Mutating an antibody Fv against V-type ATP synthase subunit F

The target was subunit F of a V-type ATP synthase, a small component of the enzyme's central stalk. The site was a largely hydrophobic surface formed by helices and a neighbouring strand, with charged residues at its rim. All structures and outcomes below came from computation, and none was checked by experiment.

Target sequence: MSHRYGIAIVGSTEAVSGFALLGVQVVAVSDTARAREEVFRLKKEMITGGDGVERNQYAVVFVTEDLMTSITPDDEKYLVKGALPAIIPLPSHKGSSGYGLARLKRLVERAVGSDILT

Starting Fv: VH: EVQLQQSGPGLVKPSQTLSLTCAISGDSVSSSLVAWNWIRQSPSRGLEWLGRTFYFGRWFNDYAVSVKSRITINPDTSKNQFSLQLNSVTPEDTAVYYCARLRAVLEDYRYYVGLDVWGQGTMVTVSS VL: QAVVTQPASVSGSPGQSITISCTGTSSDILRFNYVSWYQQHPGKAPKLIIYEDKRADSGISYRFSGSKSGNTASLTISGLQAEDEANYYCSSFGLTQSFGGGTKVTVL

Here is the predicted structure of the unmutated complex.
Amino acid sequence: MSHRYGIAIVGSTEAVSGFALLGVQVVAVSDTARAREEVFRLKKEMITGGDGVERNQYAVVFVTEDLMTSITPDDEKYLVKGALPAIIPLPSHKGSSGYGLARLKRLVERAVGSDILT
Amino acid sequence: EVQLQQSGPGLVKPSQTLSLTCAISGDSVSSSLVAWNWIRQSPSRGLEWLGRTFYFGRWFNDYAVSVKSRITINPDTSKNQFSLQLNSVTPEDTAVYYCARLRAVLEDYRYYVGLDVWGQGTMVTVSS
Amino acid sequence: QAVVTQPASVSGSPGQSITISCTGTSSDILRFNYVSWYQQHPGKAPKLIIYEDKRADSGISYRFSGSKSGNTASLTISGLQAEDEANYYCSSFGLTQSFGGGTKVTVL
């Protein structure tokens, strides 16, 4: 039996607010220092499953590229280390055309689809 | 104050299409950070989410797997309403049908999400 | 299949506190991204009372509180009163909306 993990996104309110409507955990920040703090917090967040085993809460944390500037090369080495979650930069242009939401929706559906239906 | 008013027939014959409408007052069907849902309730299955429609730069629809092949939910911006069509109904589709608004509210960098406004409910019986 | 599970019934005497659990299946941790609680009296539509750990609005009694820890969310009703007798549903919101089977609260 596989275990599913959460998905989170960190970005400005304008870039990420619609993802709350998809049930993705949204952290809406525009300050890069605060964004870094939130990314590290999400990396470390743990959850105890029904089987009593402690696991990372998130399998994936998306971070919009404009906020990635606060993540140093040393931070990146830490963030890719070992256990989940994967920290994934996400292209985010100005404008709210719905394209970014549609793309992320597809990625989220792919990440969770096989286990939801079974 | 936001209110949802449902309309549609309460009796539908097997194999026909169930059609319901939800009229919105005090909000817009195209408002940001809300989604418009259909949910049904029966003694055998309890509360069952059917699907949603919402606008974010474009229209999105999501449907429950159990009904995905038979369901359509459409917004109507000119009438400020949204509809449910469920094709090829059987007696198993007998239930009270609700429309409901899901709202996402930002507080302390995080969203809180819930179905905060519900329609009055429509009892739909599928019978010969 | 239910994505989240609730006890079928919980009872308490007036003035007591009761807690209703809402547990995701061990394989569905993602489904606890957003949790909300609904109260439903007979013949009425469900009413949102709690999302996550907050009351949905100022009209919701302070006696209702929510928490979420691990794969379990909890609704607590303190100072139990007769009008609290109703069905209570948790919902897990993700790519889809899932409801628990409901908990009938009885005030003794």

HC and LC denote the binder's heavy and light chains. Numbering is sequential along each chain and follows no antibody scheme. The starting Fv served as the first lead.

Trial 1. HC F54L in CDR-H2, together with HC Y111F in CDR-H3, lowered predicted affinity. HC F54 had rested against target L21, L22 and L101, whereas leucine reached only L21. HC F111 kept the tyrosine's contacts with target S17, A20 and V26 and added A28. Thinner coverage of the leucine cluster may have hurt, but the pair could not show this. Neither mutation was kept.

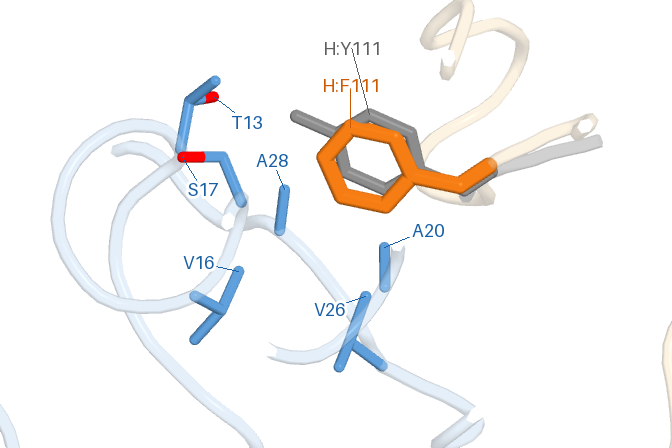
HC Y111F near target S17, A20, V26 and A28, with the old side chain gray, the new one orange and target residues blue. In every panel, a dashed line is a polar contact in that particular model; a bond that most other predictions lack is treated as absent in the text.

Trial 2. With HC Y111F alone, predicted affinity was again lower. The ring still lay against target S17, A20 and V26, but the pose shifted. HC F54 lost target L101, and HC Y109 lost its backbone hydrogen bond to target A28. The local contacts did not explain why removing a hydroxyl should matter, and the mutation was dropped.

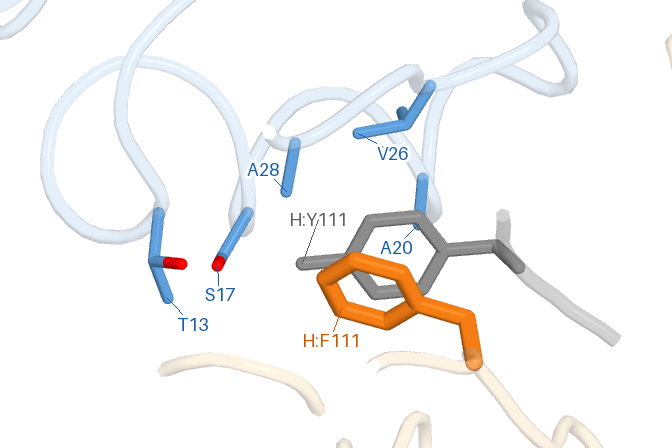
HC Y111F with target T13, S17, A20, V26 and A28.

Trial 3. Combining LC S27Y in CDR-L1 with LC F93W in CDR-L3 gave lower predicted affinity. LC S27 had only grazed target H3, while the tyrosine hydrogen-bonded to the backbone of target T48 and lay against G49 and G50. LC F93 had covered target L21, L22 and G23, but tryptophan merely brushed G23. The bulkier ring may have fitted poorly, outweighing the new contacts at the edge. Both were discarded.

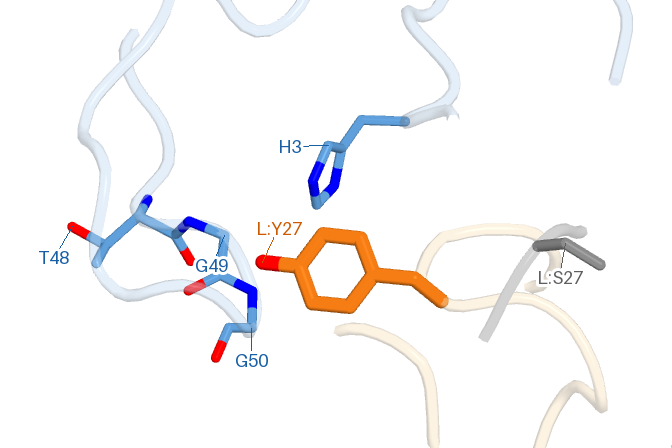
LC S27Y with target H3, T48, G49 and G50, the old binder overlaid on the new pose.

Trial 4. Predicted affinity fell with HC F60Y in CDR-H2. Phenylalanine had contacted target L101 and A102, and tyrosine retained only L101. A hydroxyl is costly to bury without a partner, which may have made it a poor match for this nonpolar helix face. The current lead was unchanged.

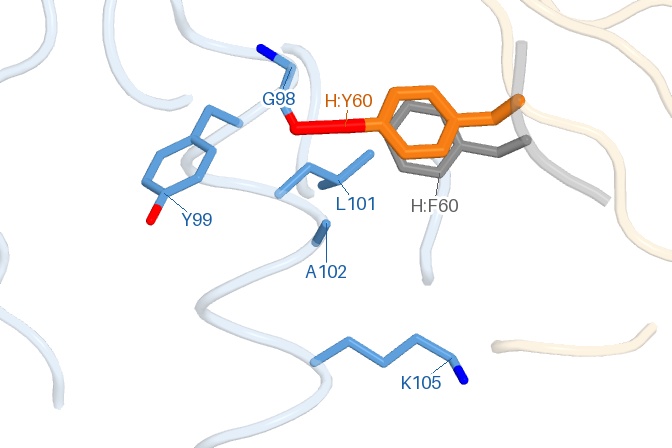
HC F60Y with target G98, L101, A102 and K105.

Trial 5. HC R58E in CDR-H2 and LC F93L together raised predicted affinity. HC R58 had leaned on target G98, and glutamate only skimmed G98, Y99 and A102. LC L93 held target L21 and G23 but gave up L22, while LC Y34 gained target A20. A smaller LC side chain may have eased the fit, or the charge reversal may have suited a helix bearing target K105, although glutamate formed no salt bridge. The effects could not be separated, and both mutations entered the current lead.

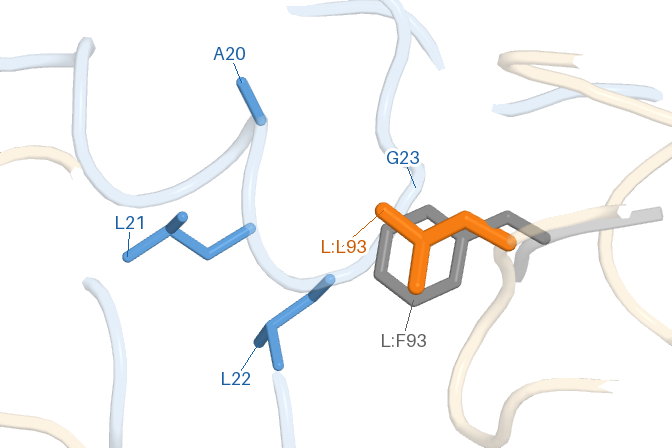
LC F93L with target A20, L21, L22 and G23.

Trial 6. HC Y111F paired with LC G94F in CDR-L3 gave higher predicted affinity. HC F111 again preserved its contacts with target S17, A20 and V26. LC G94 had scarcely met target L22 and G23, whereas the new ring reached target R4 and V24. The pose shifted, and LC F32 gained target Y5, G6 and Q57. Given trial 2, filling the space beside the glycine was a plausible explanation, but LC G94F was never tried alone and the background had changed. Both were carried forward.

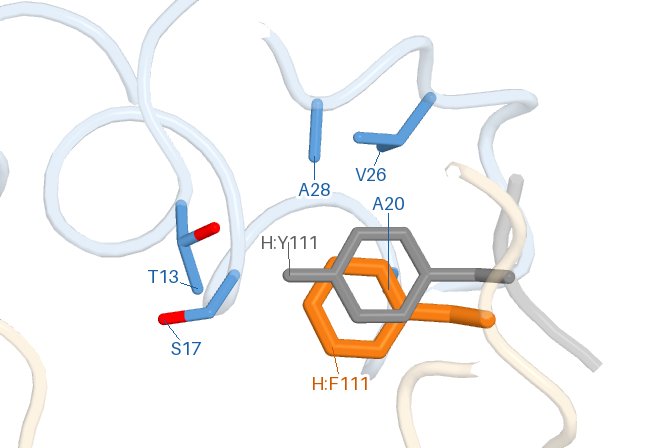
HC Y111F with target T13, S17, A20, V26 and A28.

Trial 7. HC F56L in CDR-H2 plus HC L102S in CDR-H3 left predicted affinity about the same. HC F56 had spanned target G18, F19, S97 and L101. Leucine kept G18 and formed a backbone hydrogen bond with target G98. Serine largely gave up the contact of HC L102 with target L21, but HC A35 and A104 now met that residue, perhaps compensating. The pair was not adopted.

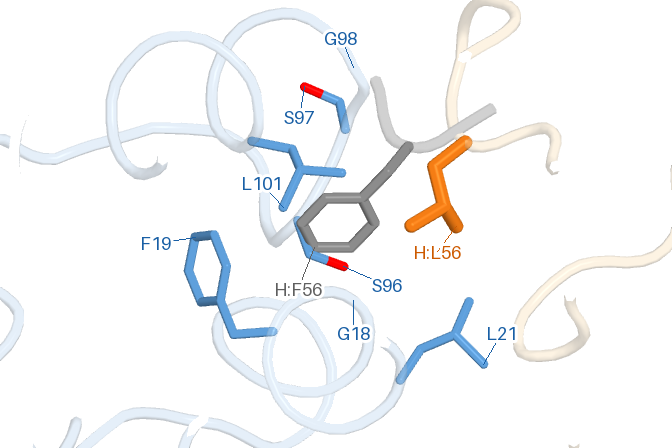
HC F56L with target G18, F19, S97, G98 and L101.

Trial 8. HC Y109R in CDR-H3 made little difference to predicted affinity. In the current lead, the tyrosine only brushed target V26, A28 and R34. Arginine hydrogen-bonded to the backbone of target A28, but an exposed bond competes with water and may add little. Tyrosine stayed.

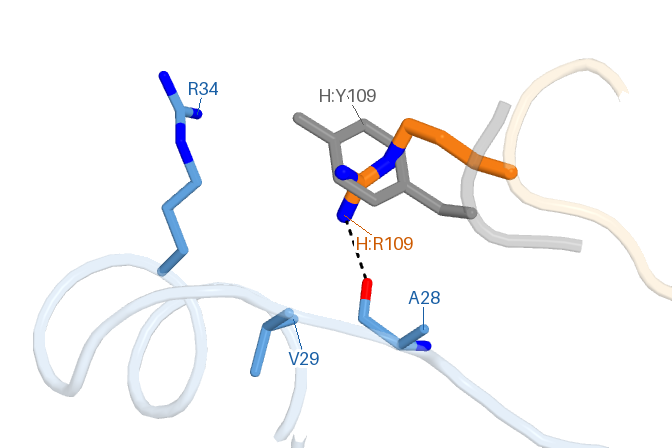
HC Y109R with target A28, V29 and R34.

Trial 9. Predicted affinity was essentially unchanged by HC Y109D with LC D28E in CDR-L1. HC D109 made no lasting target contact, and LC E28 grazed target H3 and R4 just as the aspartate had. With either charge tolerated at HC 109, that side chain appeared to contribute little in this lead. Neither mutation was retained.

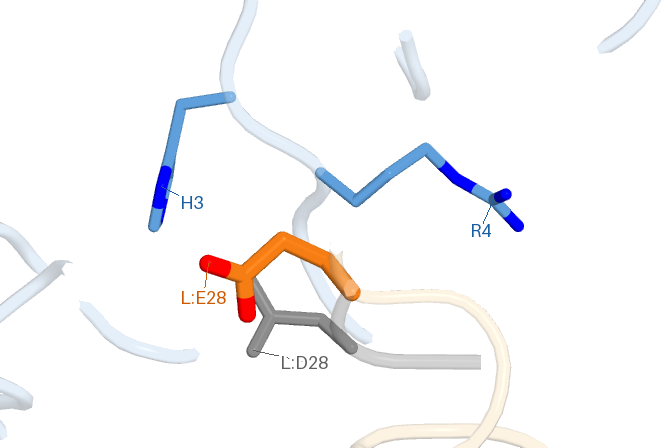
LC D28E with target H3 and R4.

Trial 10. LC I29F in CDR-L1 produced higher predicted affinity. Isoleucine had hardly reached target R4. Phenylalanine lay against target Y5, I47 and G49, and its backbone hydrogen-bonded to that of R4. LC R31 and F32 lost contacts in this area, while HC Y109 regained its backbone bond to target A28. The larger ring probably anchored the loop beside the target's N-terminal segment. This variant became the current lead.

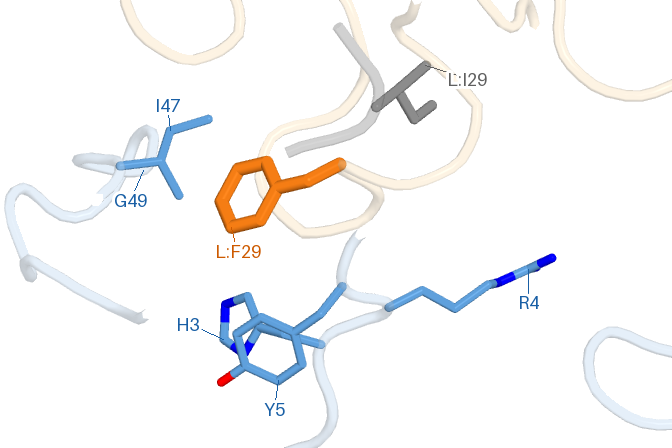
LC I29F with target R4, Y5, I47 and G49, the old binder overlaid on the new pose.

Trial 11. After LC L95F in CDR-L3, predicted affinity stayed about level. The backbone hydrogen bond to target L22 survived, but the side chain exchanged target I116 and L117 for L22, V24, K105 and V108. LC T96 also lost target I116 and L117. One hydrophobic patch seemed to have been traded for another, and leucine remained.

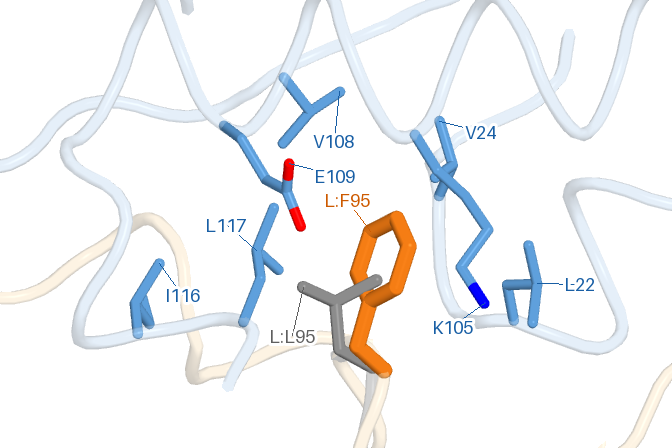
LC L95F with target L22, V24, K105, V108, I116 and L117.

Trial 12. HC R52E in CDR-H2 with HC L102M gave much lower predicted affinity. Arginine and glutamate at HC 52 both only skimmed target L21 and L22, and methionine loosened the contact that HC L102 had made with target L21. The pose shifted, with HC V65 leaving target L117 and LC S27 leaving target H3. Since serine at HC 102 had been tolerated in trial 7, an acid beside the leucines was the likelier cause, though it was not isolated. Both were rejected.

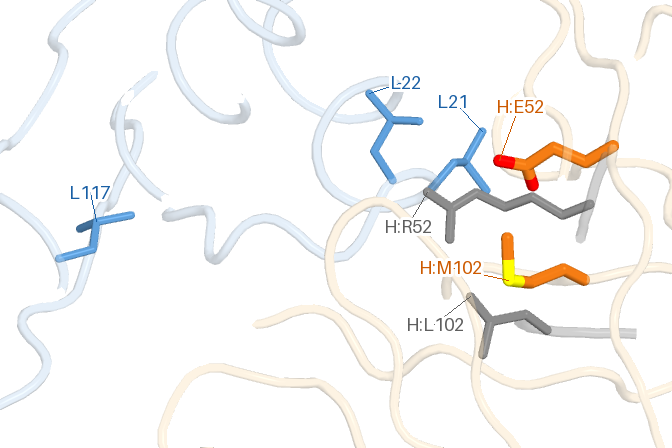
HC R52E and HC L102M with target L21, L22 and L117.

Trial 13. Predicted affinity dropped sharply with HC F60Y plus LC L30F in CDR-L1. HC Y60 kept target L101 and A102 but lost G98. LC L30 had formed a backbone hydrogen bond with target R4 and nestled against R4, Y5, G6, I7 and V112, whereas phenylalanine held no stable contact. HC F60Y had already been unfavorable alone, and losing the LC anchor probably deepened the fall. Neither was kept.

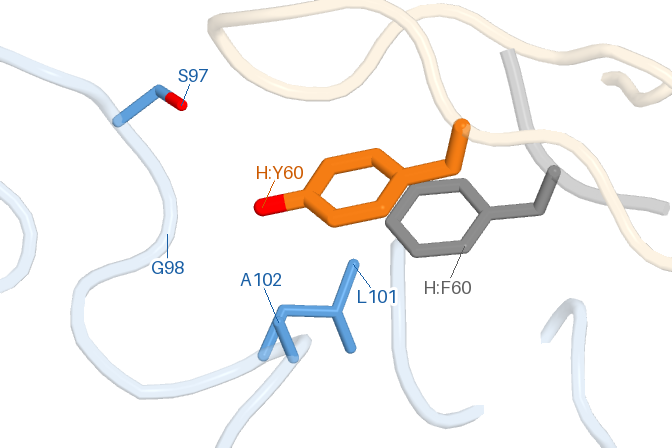
HC F60Y with target S97, G98, L101 and A102.

Trial 14. HC F60V had no clear effect on predicted affinity. Valine retained target L101 while giving up G98 and A102. Set against the tyrosine results, this suggested that nonpolar character mattered more here than ring size. The current lead stood.

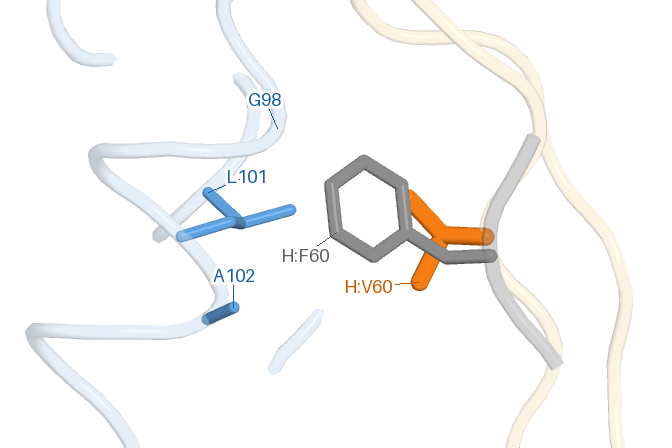
HC F60V with target G98, L101 and A102.

The best design was the lead from trial 10, carrying HC R58E and Y111F with LC I29F, F93L and G94F. Its predicted affinity was far higher than that of the starting Fv, and its interface was modelled with confidence.

Final Fv: VH: EVQLQQSGPGLVKPSQTLSLTCAISGDSVSSSLVAWNWIRQSPSRGLEWLGRTFYFGEWFNDYAVSVKSRITINPDTSKNQFSLQLNSVTPEDTAVYYCARLRAVLEDYRFYVGLDVWGQGTMVTVSS VL: QAVVTQPASVSGSPGQSITISCTGTSSDFLRFNYVSWYQQHPGKAPKLIIYEDKRADSGISYRFSGSKSGNTASLTISGLQAEDEANYYCSSLFLTQSFGGGTKVTVL

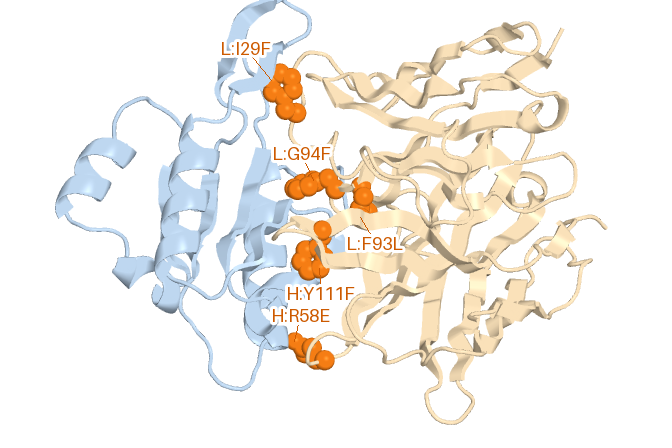
The whole final complex, with the target pale blue, the binder pale orange and side chains that differ from the start as orange spheres.

Overall, the predictions favored broad hydrophobic coverage supported by backbone hydrogen bonds. On the HC side, F54, F56 and F60 covered the patch around target G18, L21, L22 and L101, and F111 lay against target S17, A20 and V26. HC 60 accepted phenylalanine or valine, while HC 109 tolerated either charge. HC D62 supplied a salt bridge to target K105.

On the LC side, the models favored phenylalanine at 29 against target Y5 and I47, with leucine at 30 beside target I7 and V112. LC Y34 hydrogen-bonded to the backbone of target V24 and V26. Leucine at LC 93 and phenylalanine at LC 94, each introduced in a successful pair, covered target L22, G23, V24, V108 and I116, and LC 95 accepted leucine or phenylalanine.

The predictions argued against tyrosine at HC 60, and against HC Y111F on its own in the starting Fv. Less certainly, because they were tried only in pairs, they disfavored leucine at HC 54, glutamate at HC 52, tryptophan at LC 93 and phenylalanine at LC 30.